The site on the DUF1858 domain-containing protein from Eubacteriales posed a problem of mixed chemistry. Its largely helical surface presented valine, isoleucine, methionine and phenylalanine among lysine, arginine and aspartate, so a binder had to cover nonpolar groups while leaving nearby charges paired or solvated.

Target sequence: MKFNSRTKATEIMNEYPWLLDELIKVDGRFKAAKSPVGKIMLKNATVADICKFAKVDEGTLLENLEKFVKDHENK

Starting nanobody (VHH) sequence: DVQLVESGGGLVQPGGSLRLSCAASGFTFSDSVMGWFRQAPGKEREFIGAINWDGSRTYYADSEQGRFTISRDNSKNTLYLQMNSLRPEDTAVYYCAKIELDPRNFFNGKLIYYWGQGTLVTVSS

In silico complex, binder last:
């Protein structure tokens, strides 16, 4: 799928259920998404919301998401 | 220093309503994710919900059944919890919280909470 700042976390996780585990391997901050409070917040969060909360550069995250998906699909 | 002071708790009859306030200072409130928790006697502190910096996103625990509404007024540095249709099981100390991602444990991805002192809500006949 195509990613942008308005893409919802639930859309990404439904399309690519493996992706969160790969993100955690490269950036431990994403482990917060597995916490009870983090899971609840992700139900209504966009890429932009996540990046502001986690203080992550949005362009960098979007680029990495596209790379992870491309690499996984080419296996 | 983060300072959060809850107010508005008290005794209310079942079916009643109550609005809690949380006055914030010591940080840029309009950049923060804020939340409400509660702790009933003998139980673990329970997440109610959270609200992002400008109020455009709210997040409610799955157990929430539409009776509680979180809002904020950034001009007053104040967080609110509107509670309707109160039941005896809502009796608890209610805590305002600032919610952050822990910068010291970057690789662990833990949330940090800054707590107020709490305000007691008692729902009883």
């Amino acid at each position: 799928m195509k990613f942008n700042s308005r893409t919802k976390a639930t859309e990404i996780m439904n399309e690519y259920p493996w992706l969160l585990d790969e993100l955690i391997k490269v950036d431990g901050r994403f482990k917060a998404a597995k916490s009870p409070v983090g899971k609840i917040m992700l139900k209504n969060a966009t890429v932009a919301d996540i990046c502001k909360f986690a203080k992550v550069d949005e362009g960098t995250l979007l680029e990495n998401l596209e790379k992870f998906v491309k690499d996984h699909e080419n296996k | 220093d983060v300072q959060l002071v809850e107010s508005g708790g008290g005794l209310v009859q079942p079916g009643g309503s109550l609005r809690l306030s949380c006055a914030a200072s010591g940080f840029t409130f309009s950049d923060s994710v804020m939340g409400w928790f509660r702790q009933a006697p003998g139980k673990e502190r329970e997440f109610i919900g959270a609200i992002n910096w400008d109020g455009s996103r709210t997040y409610y625990a799955d157990s929430e059944q539409g009776r509680f509404t979180i809002s904020r007024d950034n001009s007053k540095n104040t967080l609110y919890l509107q509670m309707n249709s109160l039941r005896p099981e809502d009796t608890a100390v209610y805590y305002c919280a600032k919610i952050e991602l822990d910068p010291r444990n970057f690789f662990n991805g833990k949330l940090i909470y800054y707590w107020g002192q709490g305000t007691l809500v008692t729902v009883s006949s």

All structures were modelled, and every binding outcome was a prediction drawn from them rather than a measurement. Residues were numbered sequentially along each chain, not by an antibody scheme.

In the starting design, which served as the first reference, binder Val33, Trp53, Ile99, Leu101 and Leu111 surrounded target Phe53, and framework Phe37 and Phe47 lay against target Val37. Binder Arg57 and Asp62 formed salt bridges with target Asp49 and Lys43, respectively.

Relative to the reference, Y59V+N108L was predicted to strongly disfavor complex formation. Binder Tyr59 in CDR2 had rested against target Met41, Asn44 and Ala45, whereas Asn108 in CDR3 had only grazed target Gly28 and Lys31. The mutant could not be placed reliably. Valine may have been too short to replace the ring, although the edits were not separated.

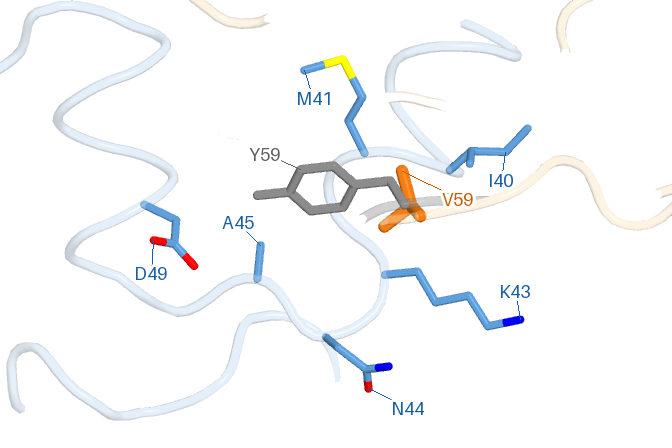
Y59V beside target Met41, Asn44 and Ala45, with the old side chain gray, the new one orange and target residues blue. Throughout, dashed lines are the polar contacts of just the one model drawn; the discussion ignores those that don't recur across predictions.

Engineered into the reference, L101R+F106Y greatly loosened predicted binding. In CDR3, Leu101 had contacted target Arg29, Phe53 and Ala54, and binder Phe106 had lain against target Asp27 and Arg29, sharing a backbone hydrogen bond with the latter. No dependable pose emerged, possibly because the new arginine brought charge into a nonpolar contact beside another arginine.

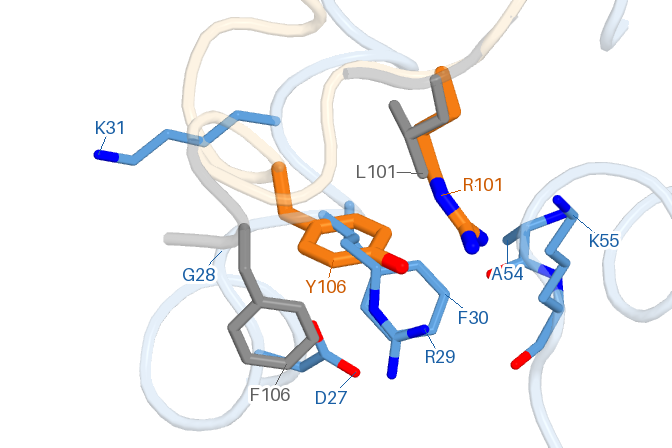
L101R+F106Y laid onto the reference pose, near target Asp27, Arg29 and Ala54.

In silico, R57Y+G109L+Y113A lowered affinity sharply. Besides its salt bridge, Arg57 in CDR2 had hydrogen-bonded to the backbone of target Asn44. In CDR3, Gly109 had made backbone hydrogen bonds with target Gly28 and Ala32, and binder Tyr113 had brushed target Val37. The mutant had no convincing pose, so crowding by a side chain at the glycine position remained one possible cause among several.

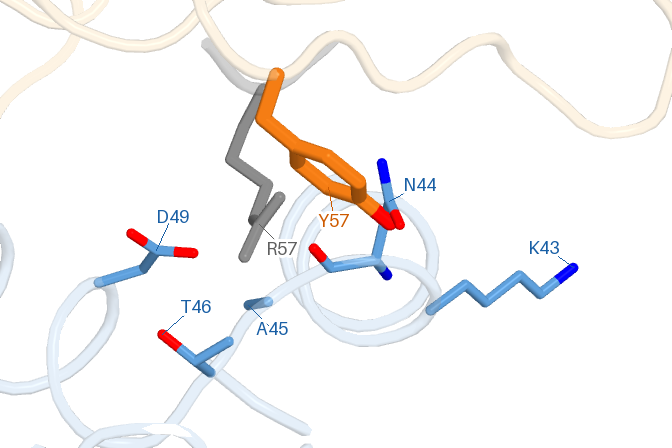
R57Y laid onto the reference pose, near target Asn44 and Asp49.

For predicted binding, E100K was beneficial, and this mutant became the reference. The CDR3 residue made only glancing contact with target Phe53 as either glutamate or lysine, so the contacts did not explain why reversing its charge helped.

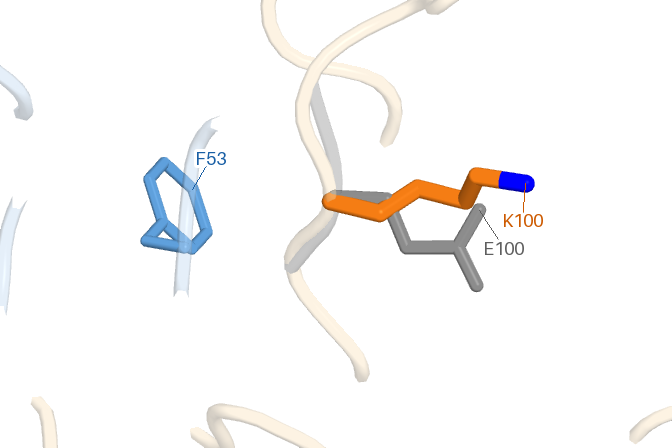
E100K beside target Phe53.

Following F106P+F107D, the target was expected to be bound better, and both CDR3 edits were carried forward. Binder Pro106 still touched target Arg29 but lost the backbone hydrogen bond, consistent with proline lacking an amide hydrogen. Binder Phe107 had scarcely reached target Gly28, and its aspartate replacement sat near the like charge of target Asp27. Neither change accounted for the gain.

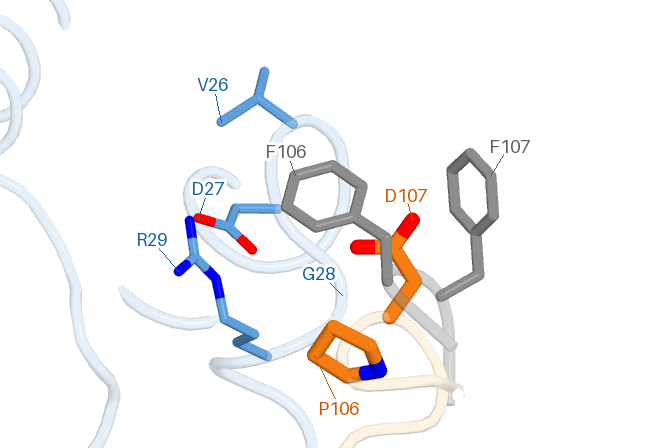
F106P+F107D beside target Asp27, Gly28 and Arg29.

Compared with this new reference, N52E+K100N appeared in the model to disfavor complex formation. Asn52 in CDR2 had only skimmed target Asp49, whereas the longer glutamate pressed against it, suggesting repulsion between carboxylates. Binder position 100 stayed at the fringe of target Phe53, but removal of the favorable lysine could also have contributed.

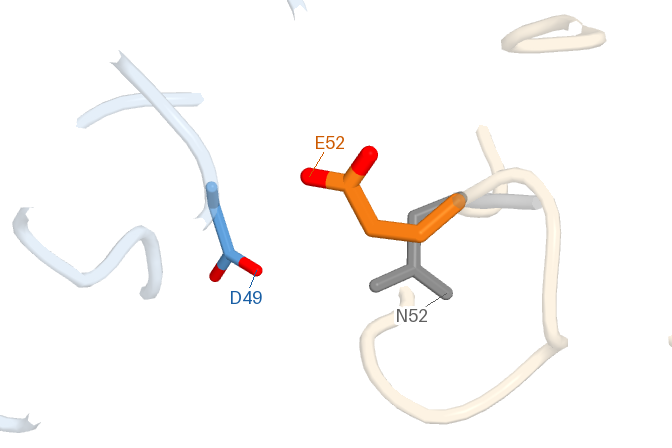
N52E beside target Asp49.

Introduced into the reference, P106I preserved predicted binding and was not adopted. Isoleucine kept the contact with target Arg29 and restored the backbone hydrogen bond to it, which suggested that this bond brought little net benefit.

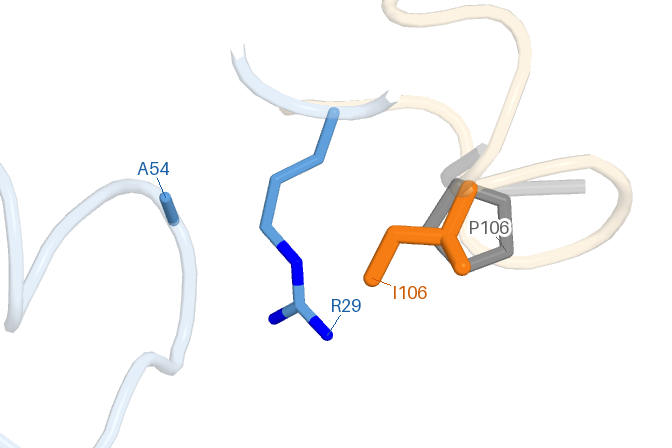
P106I beside target Arg29 and Ala54.

In silico, Y113L reduced affinity. The binder's tyrosine had touched target Val37 lightly, while leucine held no lasting contact. A hydrogen bond gained between binder Asn52 and target Asp49 did not compensate. An aromatic ring may have been needed to reach the valine or to support CDR3.

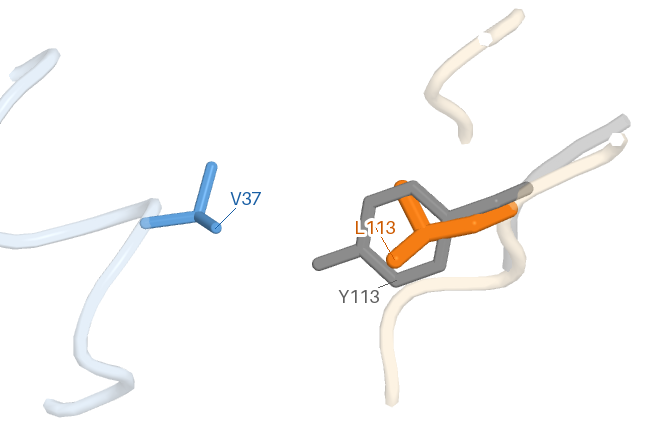
Y113L beside target Val37.

For modelled binding, R57S+L101E+L111F was severely detrimental. It removed the arginine paired with target Asp49, put a carboxylate where leucine had met target Arg29 and Ala54, and enlarged the CDR3 residue seated among target Ala32, Val37 and Phe53. The resulting pose was too uncertain to divide the loss among these changes.

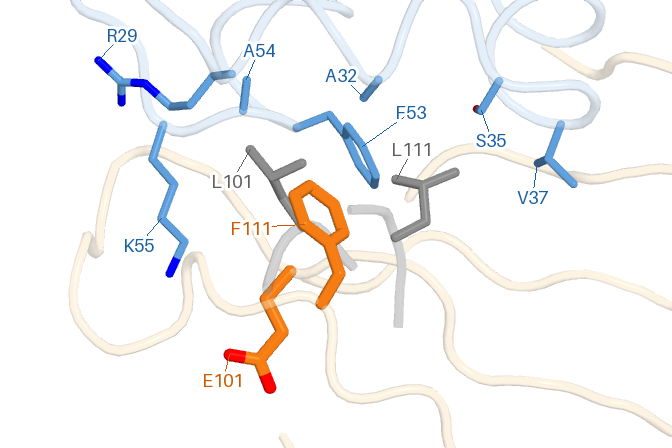
L101E+L111F laid onto the reference pose, near target Arg29, Val37 and Phe53.

After W53S+L101Y, the target was predicted to be bound far worse than by the reference. Trp53 in CDR2 had covered target Asp49, Lys52 and Phe53, whereas serine offered only a hydrogen bond to that lysine. Binder Tyr101 exchanged the leucine's packing against target Arg29 for a hydrogen bond to its backbone, and touched target Ala32, Phe53 and Ala54. The added polar contacts apparently could not offset lost tryptophan surface, added bulk at position 101, or both.

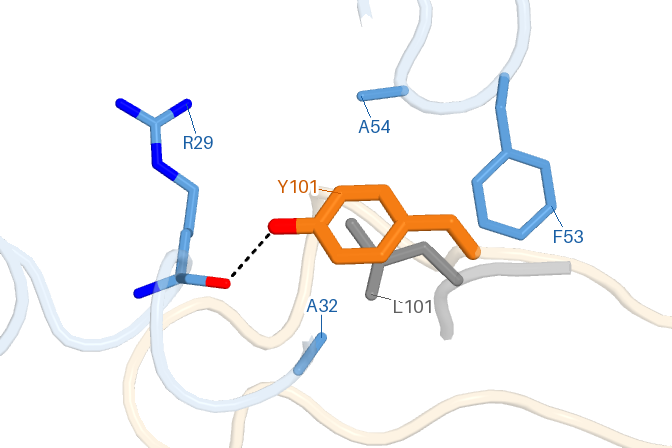
L101Y among target Arg29, Ala32, Phe53 and Ala54.

Relative to the reference, R57T+P106D left modelled complex formation about the same and was not retained. Binder Thr57 still touched target Asn44 and replaced the salt bridge to target Asp49 with a hydrogen bond, while binder Asn52 also bonded to that aspartate. Binder Asp106 gave up the proline's contact with target Arg29. Neutral hydrogen-bond donors thus seemed able to stand in for the charge pair, though opposing effects could have cancelled.

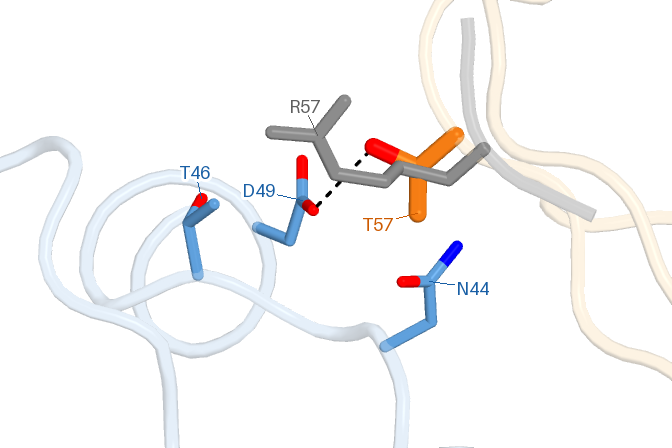
R57T beside target Asn44, Thr46 and Asp49.

Built into the reference, L101Y+L111F loosened predicted binding. Binder Tyr101 again bonded to the backbone of target Arg29 and met target Ala32, Phe53 and Ala54. Binder Phe111 kept the leucine's partners and added target Gly38. Wider contact was therefore no guarantee of improvement, perhaps because the rigid rings fitted this space less comfortably than leucines.

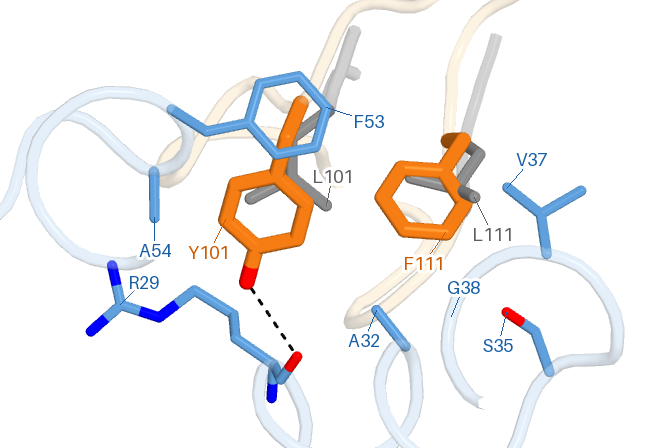
L101Y+L111F among target Arg29, Ala32, Val37, Gly38 and Phe53.

In silico, L101P lowered affinity. Proline touched target Phe53 but lost the leucine's contacts with target Arg29 and Ala54. This isolated edit suggested that the leucine's reach mattered, although proline might also have distorted the loop.

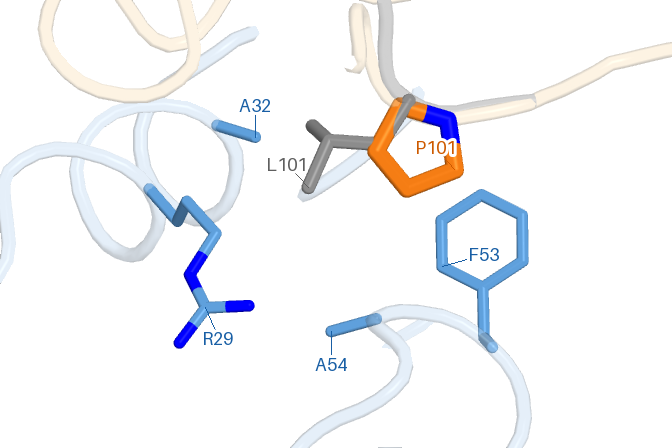
L101P among target Arg29, Phe53 and Ala54.

For computed binding, D31E+P106L+Y113F was beneficial, and the mutant became the reference. Position 31 in CDR1 had no persistent target contact before or after. Binder Leu106 lay against target Arg29 and recovered the backbone hydrogen bond, while binder Phe113 settled onto target Val37, which tyrosine had only brushed. Improved nonpolar packing was a plausible cause, but no edit was isolated and other contacts shifted too. Binder Asn52 gained its bond to target Asp49, binder Asp107 no longer lay close to target Asp27, and binder Arg57 and Gly109 lost their bonds to the backbones of target Asn44 and Ala32, respectively.

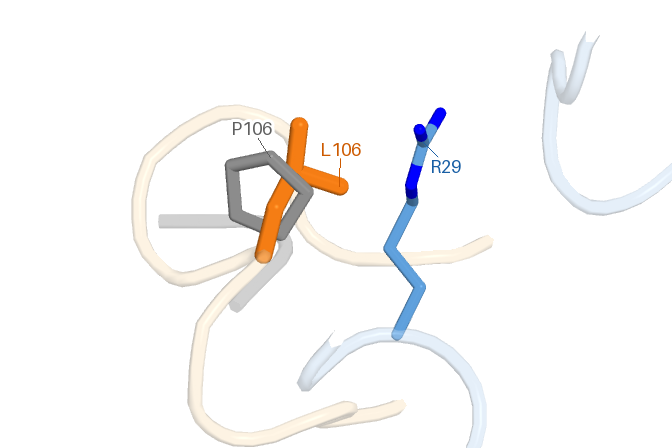
P106L beside target Arg29.

Following R57Y+G109R, the target was expected to be bound much more weakly. Binder Arg57 had paired with target Asp49, despite lying near target Lys8, and binder Gly109 had bonded backbone to backbone with target Gly28. No trustworthy pose was found. That close approach probably left little room for a side chain, but both glycine replacements came with R57Y, so the tyrosine could not be excluded as the cause.

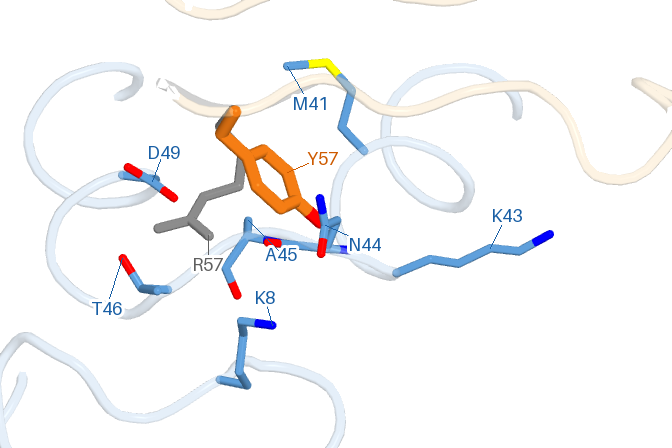
R57Y laid onto the reference pose, near target Lys8, Asn44 and Asp49.

Against the reference, I112V seemed to leave predicted complex formation unaffected and was not kept. Neither side chain at this CDR3 position engaged the target steadily, consistent with the loss of a methylene group mattering little.

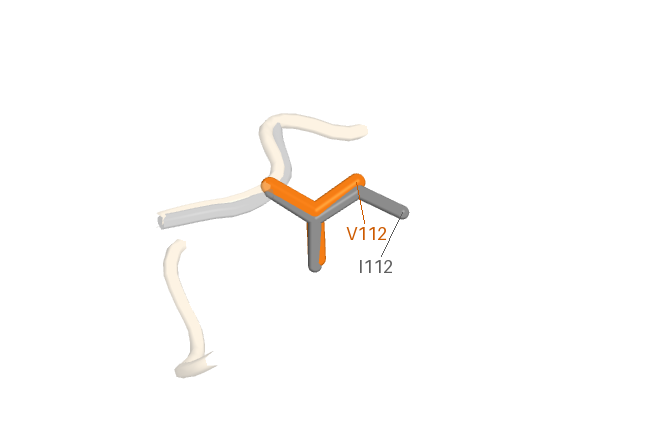
I112V, with no target residue near enough to be drawn.

Engineered into the reference, L106Y+D107N maintained predicted binding and was not carried forward. Binder Tyr106 reproduced the leucine's packing and backbone bond with target Arg29. Binder Asn107 turned a marginal contact with target Lys31 into a backbone hydrogen bond, and binder Gly109 regained its bond to target Ala32. Extra backbone bonds along this loop again brought no evident advantage.

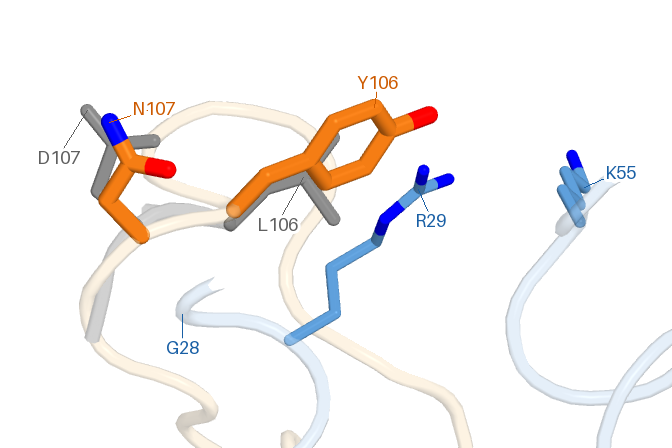
L106Y+D107N beside target Gly28, Arg29 and Lys55.

The best design overall differed from the start by D31E+E100K+F106L+F107D+Y113F. It was predicted to bind far better than the starting nanobody, and its interface was modelled with confidence.

Final sequence: DVQLVESGGGLVQPGGSLRLSCAASGFTFSESVMGWFRQAPGKEREFIGAINWDGSRTYYADSEQGRFTISRDNSKNTLYLQMNSLRPEDTAVYYCAKIKLDPRNLDNGKLIFYWGQGTLVTVSS

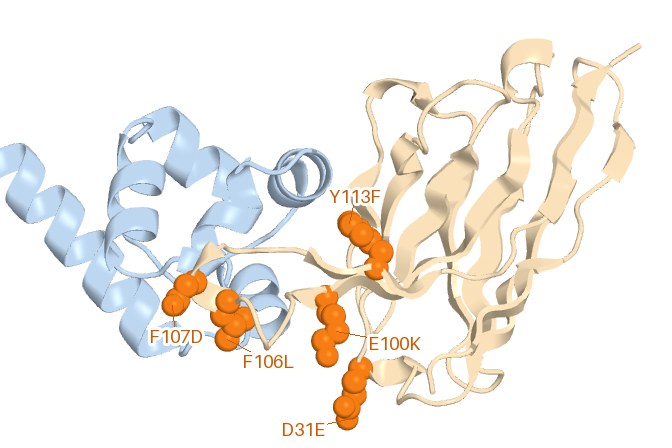
The final complex, with the target pale blue, the binder pale orange and side chains that differ from the start as orange spheres.

Taken together, the predictions favored a close-fitting nonpolar cover over target Phe53, Val37 and their neighbors. On the binder this meant tryptophan at 53, leucine at 101 and 111, and an aromatic ring at 113, supported by the untested Val33, Phe37, Phe47 and Ile99. Binder Tyr59 extended that cover to target Met41 and Ala45. Evidence for positions 53, 59 and 111 came only from combined edits. Facing target Asp49, the predictions favored hydrogen-bond donors, with asparagine at binder position 52 and arginine or threonine at 57. Lysine was preferred to glutamate at 100 for reasons the contacts did not reveal, while 106 and 107 accepted varied side chains.

The predictions argued against proline at binder position 101 and leucine at 113. Less directly, through combined edits, they also argued against charge or a bulky ring at 101, enlarging 111, shrinking 53 or 59, placing a carboxylate at 52, and pairing tyrosine at 57 with a large side chain in place of Gly109.